A nanobody against a helix-turn-helix domain, followed mutation by mutation

The most distinctive feature of this site is a tryptophan, set in a tight loop between two helices, its broad indole ring open to a partner. It belongs to the DNA-binding helix-turn-helix domain of a protein from Nitrospirota, and the binder is a nanobody, a single antibody domain that reaches its target mainly through three variable loops, the CDRs. Everything reported here, structures and outcomes alike, comes from computation on modelled interfaces; nothing has been measured at the bench.

Target sequence: MEKEKSKLMNALEAFEKDFIISTMQTQGWSRKKTALDLGIPISTLKYKMKKLGIYESVPKRRTVKPKVL
Starting nanobody: EVQLLESGGGLVQPGGSLRLSCAASGRTSSIISMAWFRQAPGKERELVSEIKGSGKTNYADSVKGRFTISRDNSKNTLYLQMNSLKPEDTAVYYCNAVVRDGGRIFAYWGQGTLVTVSS

Predicted complex (target, then binder):
């Protein structure tokens, strides 16, 4: 029987989620810079973002509005 | 989903002013914060200013006192008033919205508007 997450675990995850989002903001949404600032490997940051449901929109290949440098 | 469209960029002399606009459409009631970012050639994207749903604002040190972020909720439009512009402000400026959709957080980006500060 799987245990439901405790009230404490939910609060810690909410804090972690908000902290990661705030750090992403200050680091220009760069995963590399954010991971360095948090002091964790980039693979750990990617895992945490997926687990916490944090996503960034990306350009789609089929869009007719390509990015021009 | 939220769509963002920036406008108001252009060429301006040092000391000049510009006002950037970002029109938001779609599920705009789900937006929990909006921000302006910029990316200069050869540099990484950086936060310029953000405004939270509460109205609280934050600015990068390099733009404090010169730039003002604001939002018109009736028009779902984010603004950046840029005064006393300097050559180092030259960049593509991007509108950003952070959206809560149930238990998920999405960051949406506009296509950018170019600001060139040059004599």
């Amino acid at each position: 029987m799987e245990k439901e997450k405790s009230k404490l675990m939910n609060a810690l995850e909410a804090f972690e989620k908000d902290f990661i989002i705030s750090t992403m903001q200050t680091q220009g949404w760069s995963r590399k810079k954010t991971a360095l600032d948090l002091g964790i490997p980039i693979s750990t940051l990617k895992y945490k973002m997926k687990k916490l449901g944090i996503y960034e929109s990306v350009p789609k290949r089929r869009t007719v509005k390509p990015k021009v440098l | 989903e939220v769509q963002l469209l920036e406008s108001g960029g252009g060429l301006v002399q040092p000391g000049g002013s510009l006002r950037l606009s970002c029109a938001a459409s779609g599920r705009t009631s789900s937006i929990i914060s909006m921000a302006w970012f910029r990316q200069a050639p050869g540099k990484e994207r950086e936060l310029v200013s953000e405004i939270k749903g509460s109205g609280k604002t934050n600015y990068a040190d390099s733009v404090k006192g010169r730039f003002t972020i604001s939002r018109d909720n009736s028009k779902n439009t984010l603004y950046l008033q840029m005064n006393s512009l300097k050559p180092e402000d030259t960049a593509v400026y991007y509108c950003n919205a952070v959206v809560r959709d149930g238990g998920r957080i999405f960051a949406y980006w506009g296509q950018g508007t170019l600001v060139t500060v040059s004599s």

Residues are counted sequentially along each chain as shown, so the nanobody numbers differ from the usual antibody schemes. The tryptophan is the target's W29. Around it lie helix residues E13, K17, I21, Q25 and K33, and beyond them a short strand, I54 to S57, with G53 just before it. In the starting model, the nanobody's framework residues F37 and W109 pack against W29, while E44 and R45 form salt bridges with the target's K33 and E56. CDR3 runs alongside the strand: the backbones of I105 and A107 hydrogen-bond with those of G53, Y55 and S57. CDR2 contributes E50, which hydrogen-bonds to Q25.

The first design carries E50H, in CDR2, and the modelled interface deteriorates. The original glutamate hydrogen-bonds to the target's Q25, whereas H50 hardly meets it. Losing that polar contact is the likely reason for the decline. The starting nanobody remains the working design.

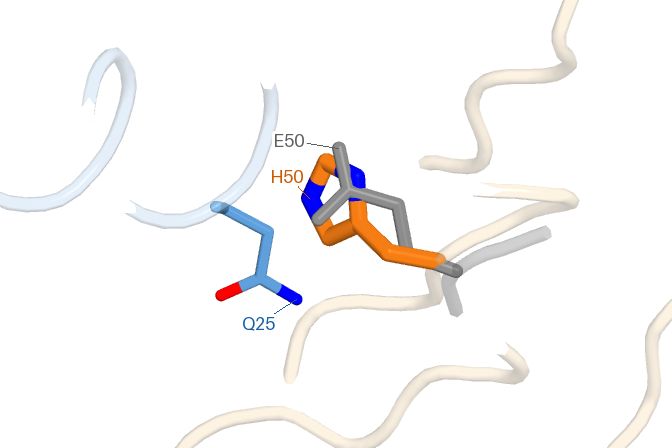
This close-up shows E50H beside the target's Q25, with the old side chain in gray, the new one in orange and the target in blue. The close-ups each come from a single predicted structure, whose polar contacts are dashed; only those that persist from model to model count as bonds in the text.

At the same position, the next design tests E50R. Here the modelled interface deteriorates sharply, and the prediction no longer settles on a reliable way of docking. Arginine can hydrogen-bond with glutamine in principle, so the reversal of charge, or the greater length, is probably what position 50 tolerates poorly. E50 stays.

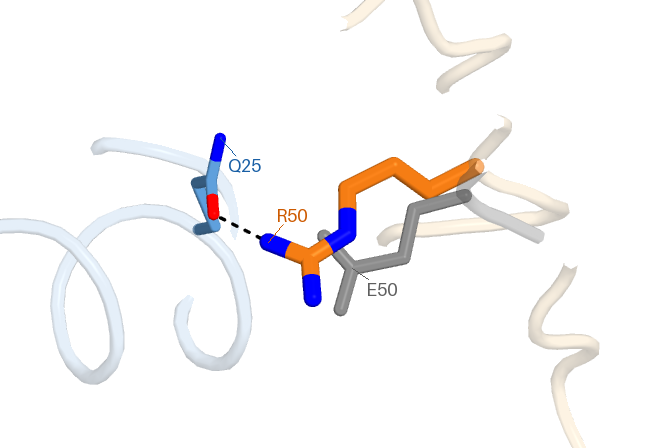
E50R is shown in close-up with the target's Q25.

A107Y moves to CDR3, and again the modelled interface deteriorates sharply, with no dependable placement of the nanobody. A107 is a small residue in a crowded spot: its side chain packs against W29 and E56, and its backbone pairs with Y55 and S57 on the target strand. A tyrosine is probably too large to fit there without disturbing that pairing. The working design is unchanged.

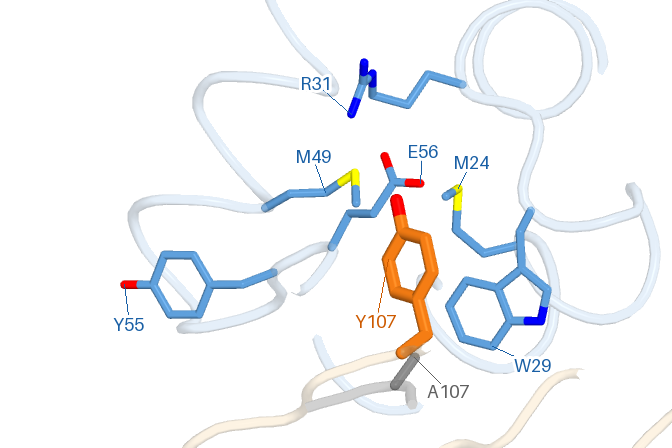
The close-up shows A107Y with the target's M24, W29, R31, M49, Y55 and E56.

Two CDR3 mutations come together in the following design, R104D and F106I, and with them the modelled interface improves. Both original side chains pack on the target's Y55. D104 keeps that contact and adds G53; I106 keeps it and adds S57, while A107 gives up its packing on E56. Removing a positive charge from a site that includes the lysines K17 and K51 may help, but the two mutations are not separated, so neither can claim the gain. The pair is carried forward into the new working design.

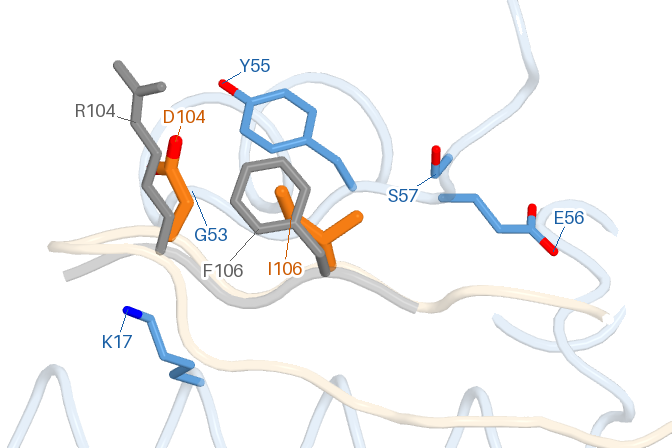
R104D and F106I appear in close-up with the target's K17, G53, Y55, E56 and S57.

D104L now replaces the new aspartate with a greasy side chain of similar size, and the modelled interface holds level. L104 packs on the same two target residues, G53 and Y55, although E44 elsewhere loses its packing on K33. Since leucine does about as well, a negative charge does not seem essential here, which is consistent with the absence of arginine's positive charge being what matters. D104 is retained.

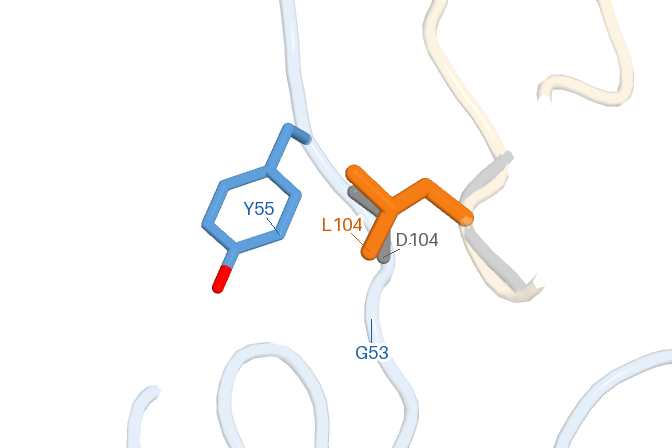
The close-up shows D104L against the target's G53 and Y55.

One residue earlier in the loop, G103Y gives a modelled interface that improves. Glycine has no side chain to offer, and G103 touches the target only through a backbone hydrogen bond to K17. Y103 keeps that bond and adds several contacts: its side chain hydrogen-bonds to E13 and to the backbone of K51, and packs on L52 and G53. Tyrosine probably suits this spot because it combines a broad ring with a polar hydroxyl. Y103 joins the working design.

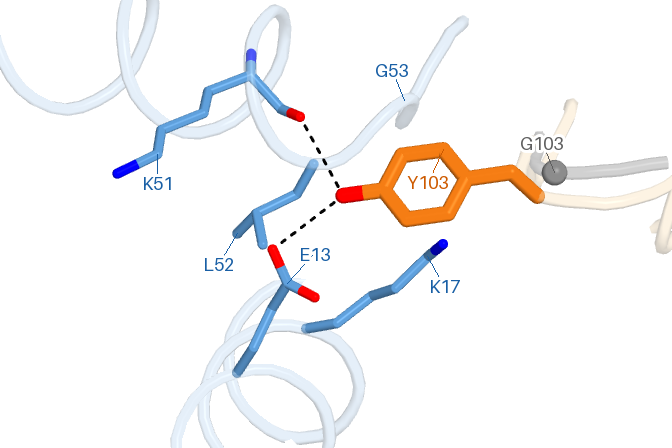
G103Y is drawn in close-up with the target's E13, K17, K51, L52 and G53.

The next design pairs Y103G, which restores the original glycine, with A107L. The modelled interface deteriorates sharply and the predicted docking becomes unreliable. Returning to glycine gives up the tyrosine's side-chain contacts, and leucine puts extra bulk where A107 sits against W29. Both changes may contribute, and this design cannot divide the blame. The working design keeps Y103 and A107.

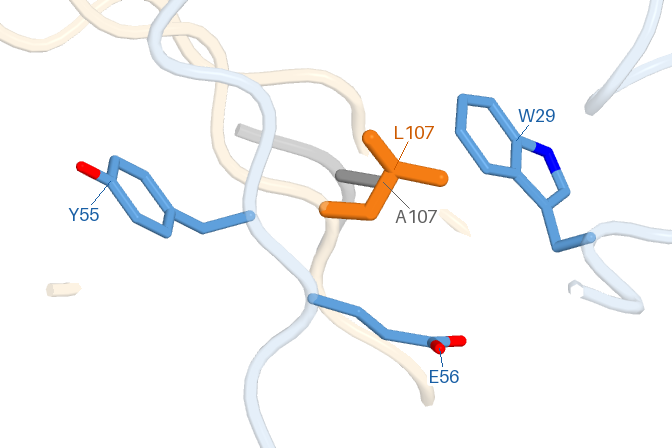
This close-up shows A107L with the target's W29, Y55 and E56.

Y108V, near the end of CDR3, leaves the modelled interface essentially where it was. Y108 packs on the target's S57, and V108 scarcely reaches it. The tyrosine's contact with this small serine therefore seems to add little to the prediction. Y108 stays in place.

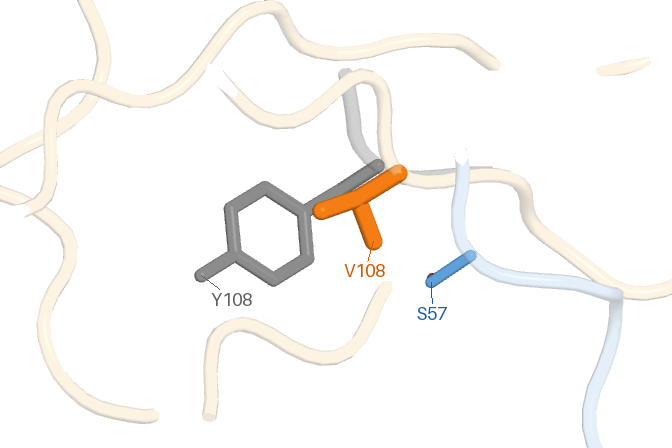
Y108V is shown in close-up beside the target's S57.

Near the start of CDR3, V98L is tried, and the modelled interface improves. V98 only grazes the target's Q25, while the longer leucine packs on it properly. The gain comes even though Y103 loses its hydrogen bond to the backbone of K51. Better filling of the space by Q25 is the simplest explanation. L98 is carried forward, together with Y103, D104 and I106.

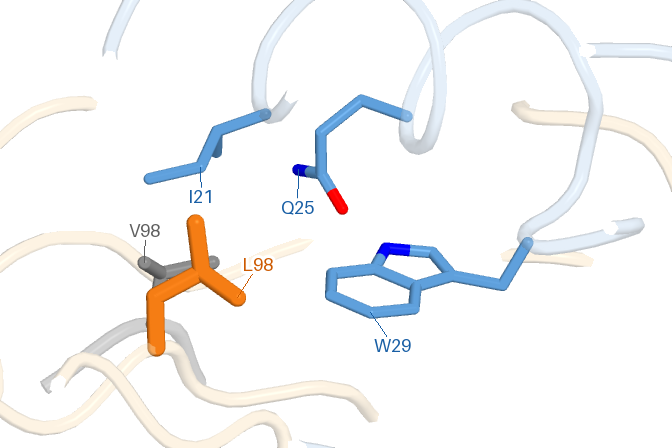
The close-up shows V98L with the target's I21, Q25 and W29.

With I106V, the modelled interface barely changes. I106 packs on the target's Y55; V106 does the same and also touches S57. The two side chains are both branched and greasy and differ by a single carbon, so a similar result is unsurprising. The working design keeps isoleucine.

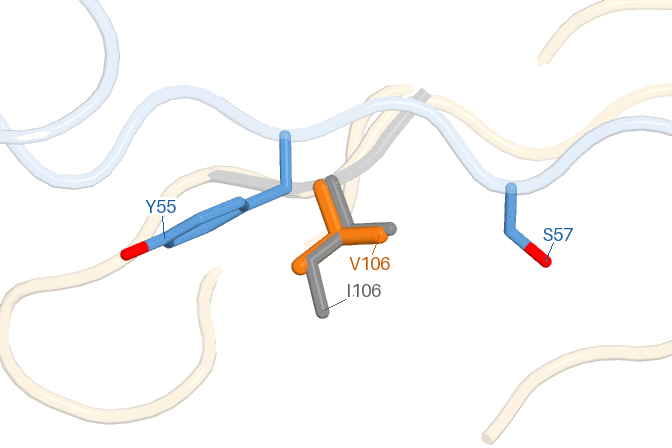
I106V appears in close-up with the target's Y55 and S57.

A35G, at the end of CDR1, and I105N, in CDR3, are made together, and the modelled interface deteriorates. A35 has only a marginal contact with Q25, which the glycine loses. N105 still pairs through its backbone with G53 and Y55, and still packs on I21, now touching K17 too. A polar side chain against the greasy I21 may be a poor match, though the part played by A35G remains unknown. Neither mutation is kept.

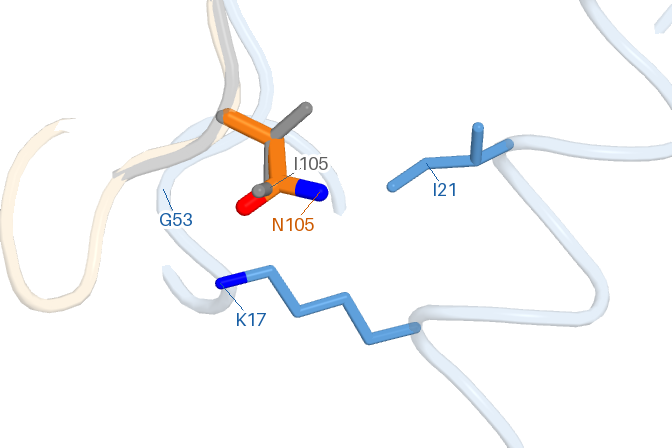
The close-up shows I105N with the target's K17, I21 and G53.

N96P, at the very base of CDR3, makes the modelled interface deteriorate sharply. The contacts do not account for it: N96 only brushes Q25 and W29, and as P96 loses that touch, L98 gains packing on W29. Proline stiffens the backbone, so a disturbed loop is a plausible cause. N96 remains.

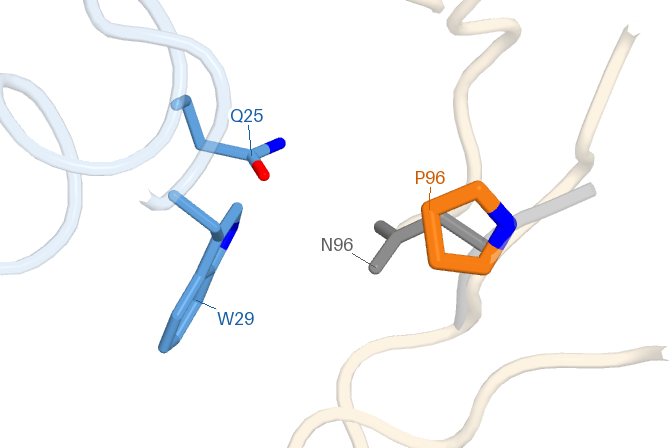
N96P is shown in close-up with the target's Q25 and W29.

At position 98 a much larger side chain is tested with L98W, and the modelled interface deteriorates. On paper the tryptophan does more, packing on I21, Q25, W29 and I54 and hydrogen-bonding to Q25. Yet R45 loses its salt bridge with E56, and E50 its hydrogen bond to Q25. The indole is probably too bulky to fit without cost to its neighbors. The working design still has L98.

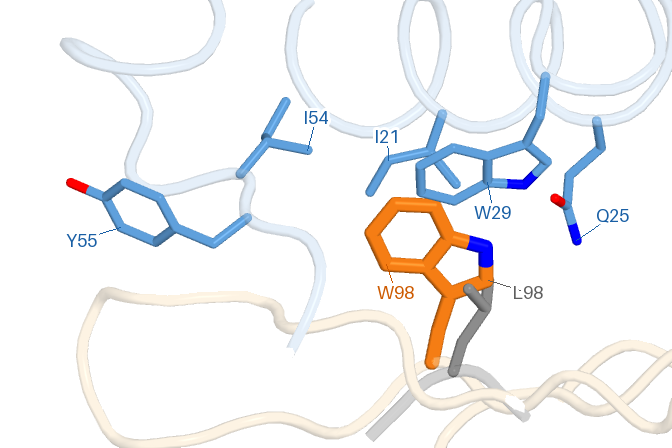
This close-up shows L98W with the target's I21, Q25, W29, I54 and Y55.

A35P and Y103F are combined next, and the modelled interface deteriorates sharply. F103 keeps the packing on L52 and G53 and the backbone hydrogen bond to K17, but without a hydroxyl it cannot make the tyrosine's hydrogen bond to E13. P35 has the same faint contact with Q25 as the alanine did. The lost bond may matter, and so may a proline in CDR1; the design does not tell them apart. Y103 and A35 both stay.

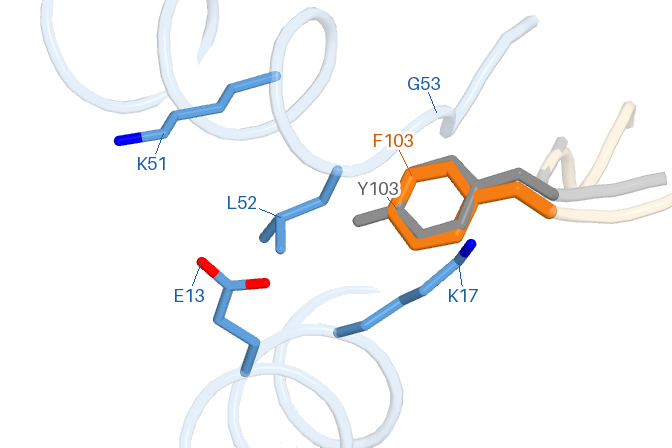
Y103F is drawn in close-up with the target's E13, K17, K51, L52 and G53.

I105V, on its own, produces no real change in the modelled interface. Like the isoleucine, V105 packs on the target's I21 and pairs through its backbone with G53 and Y55, and it also touches K17. One greasy, branched side chain appears to serve about as well as the other. I105 is retained.

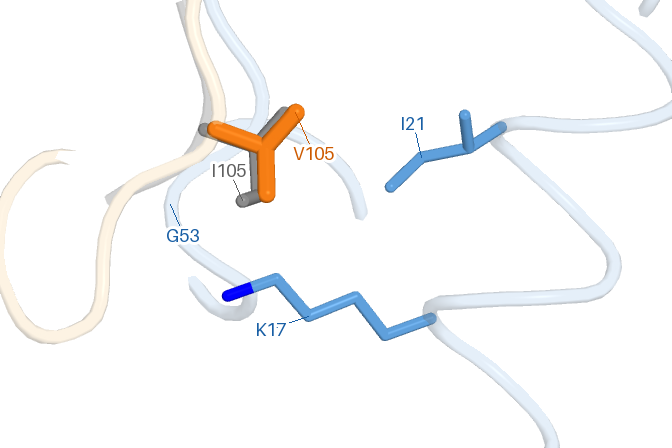
The close-up shows I105V with the target's K17, I21 and G53.

Y103H and A107F arrive as a pair, and the modelled interface deteriorates sharply. H103 retains only the backbone hydrogen bond to K17, losing E13, L52 and G53. F107 keeps its backbone pairing and even adds packing on Y55, but R45 loses its salt bridge with E56. The loss of the tyrosine's contacts and the bulk of phenylalanine are both possible causes. The working design is untouched.

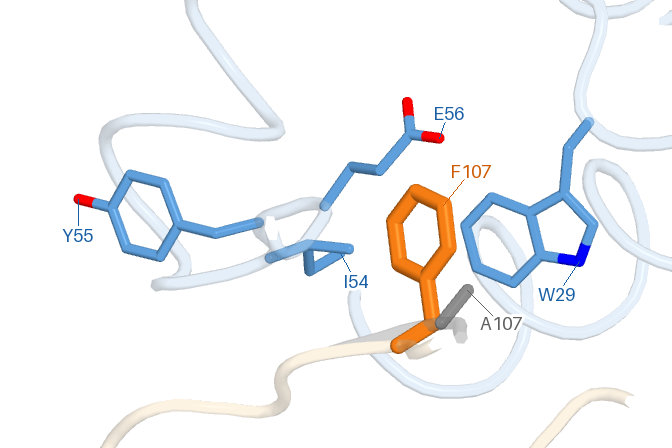
A107F is shown in close-up with the target's W29, I54, Y55 and E56.

Another pair, Y103E and D104Y, sees the modelled interface deteriorate. E103 is left with the backbone hydrogen bond to K17, while Y104 packs on G53 and Y55 just as D104 does. A glutamate near the target's E13 sets like charges against each other, which may explain part of the loss, although D104Y could also contribute. Neither mutation goes forward.

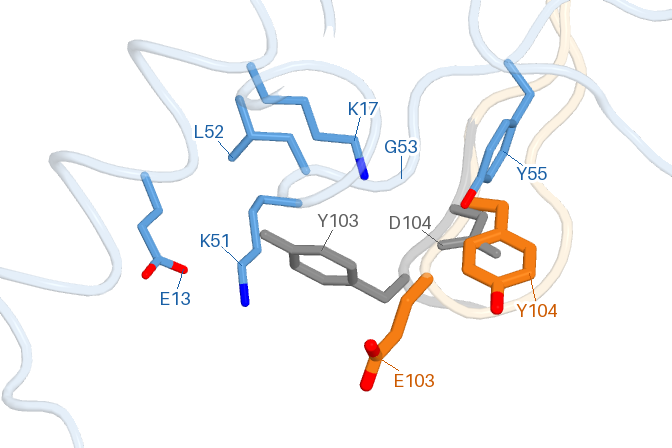
The close-up shows Y103E and D104Y with the target's E13, K17, K51, L52, G53 and Y55.

L98Y returns to position 98, and the modelled interface deteriorates sharply. Y98 still packs on Q25 and adds I21, so the contacts give no reason for the drop. Its size, perhaps along with a polar hydroxyl beside greasy I21, is a possible cause. Leucine is kept.

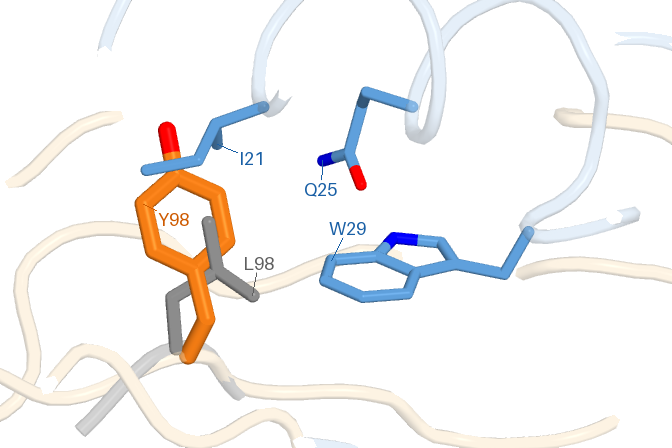
L98Y appears in close-up with the target's I21, Q25 and W29.

L98F takes away that hydroxyl but keeps the ring, and the modelled interface still deteriorates sharply. F98 packs on I21, Q25 and W29, more of the target than L98 touches. The hydroxyl is therefore not needed to explain the trouble, and the bulk of an aromatic ring looks the likelier cause. L98 stays in the working design.

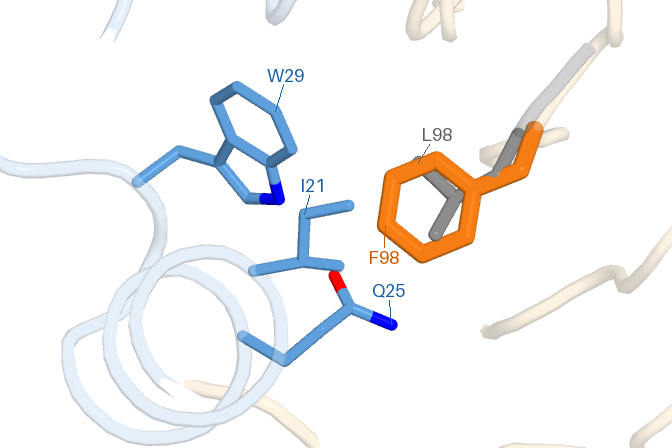
This close-up shows L98F with the target's I21, Q25 and W29.

The best design overall is thus the one that carries V98L, G103Y, R104D and F106I, and its modelled interface is far better than that of the starting nanobody.

Final nanobody: EVQLLESGGGLVQPGGSLRLSCAASGRTSSIISMAWFRQAPGKERELVSEIKGSGKTNYADSVKGRFTISRDNSKNTLYLQMNSLKPEDTAVYYCNALVRDGYDIIAYWGQGTLVTVSS

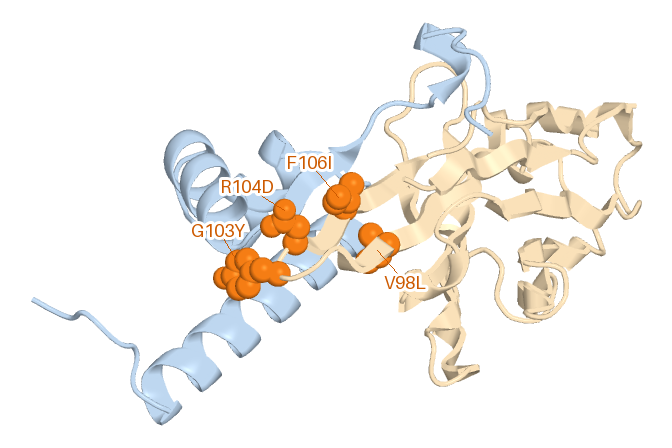
The whole final complex is shown with the target in pale blue, the nanobody in pale orange and the side chains that differ from the start as orange spheres.

What this target wants, as far as the predictions go, is a CDR3 that lies along its strand and places side chains of the right size around it. They favor tyrosine at 103, where it packs on L52 and G53 and hydrogen-bonds to E13. Glycine is the weaker choice there, and phenylalanine, histidine and glutamate appear only in designs that deteriorate, each time alongside a second mutation. At 98 they favor leucine: valine is a little small for Q25, and all three aromatic residues do worse despite touching more of the target. At 105 and 106, isoleucine and valine are interchangeable, and greasy, branched side chains suit I21 and Y55; a polar asparagine at 105 is doubtful, though it was tested only together with A35G. At 104, aspartate and leucine are equivalent, and arginine is probably best avoided, with the caution that it was replaced at the same time as F106.

Position 107 calls for something small. Tyrosine alone is strongly disfavored, and leucine and phenylalanine fare no better in combination. In CDR2, the predictions favor keeping the glutamate at 50 for its hydrogen bond to Q25, over either histidine or arginine. Proline at 96 is best avoided, while 108 is tolerant, at least of valine. The framework residues F37, E44, R45 and W109 hold W29, K33 and E56 in the model, but they were never varied, so their importance is inferred from contacts alone. The broader lesson is that more contacts do not guarantee a better predicted interface: at position 98, a side chain that fits is favored over one that reaches further.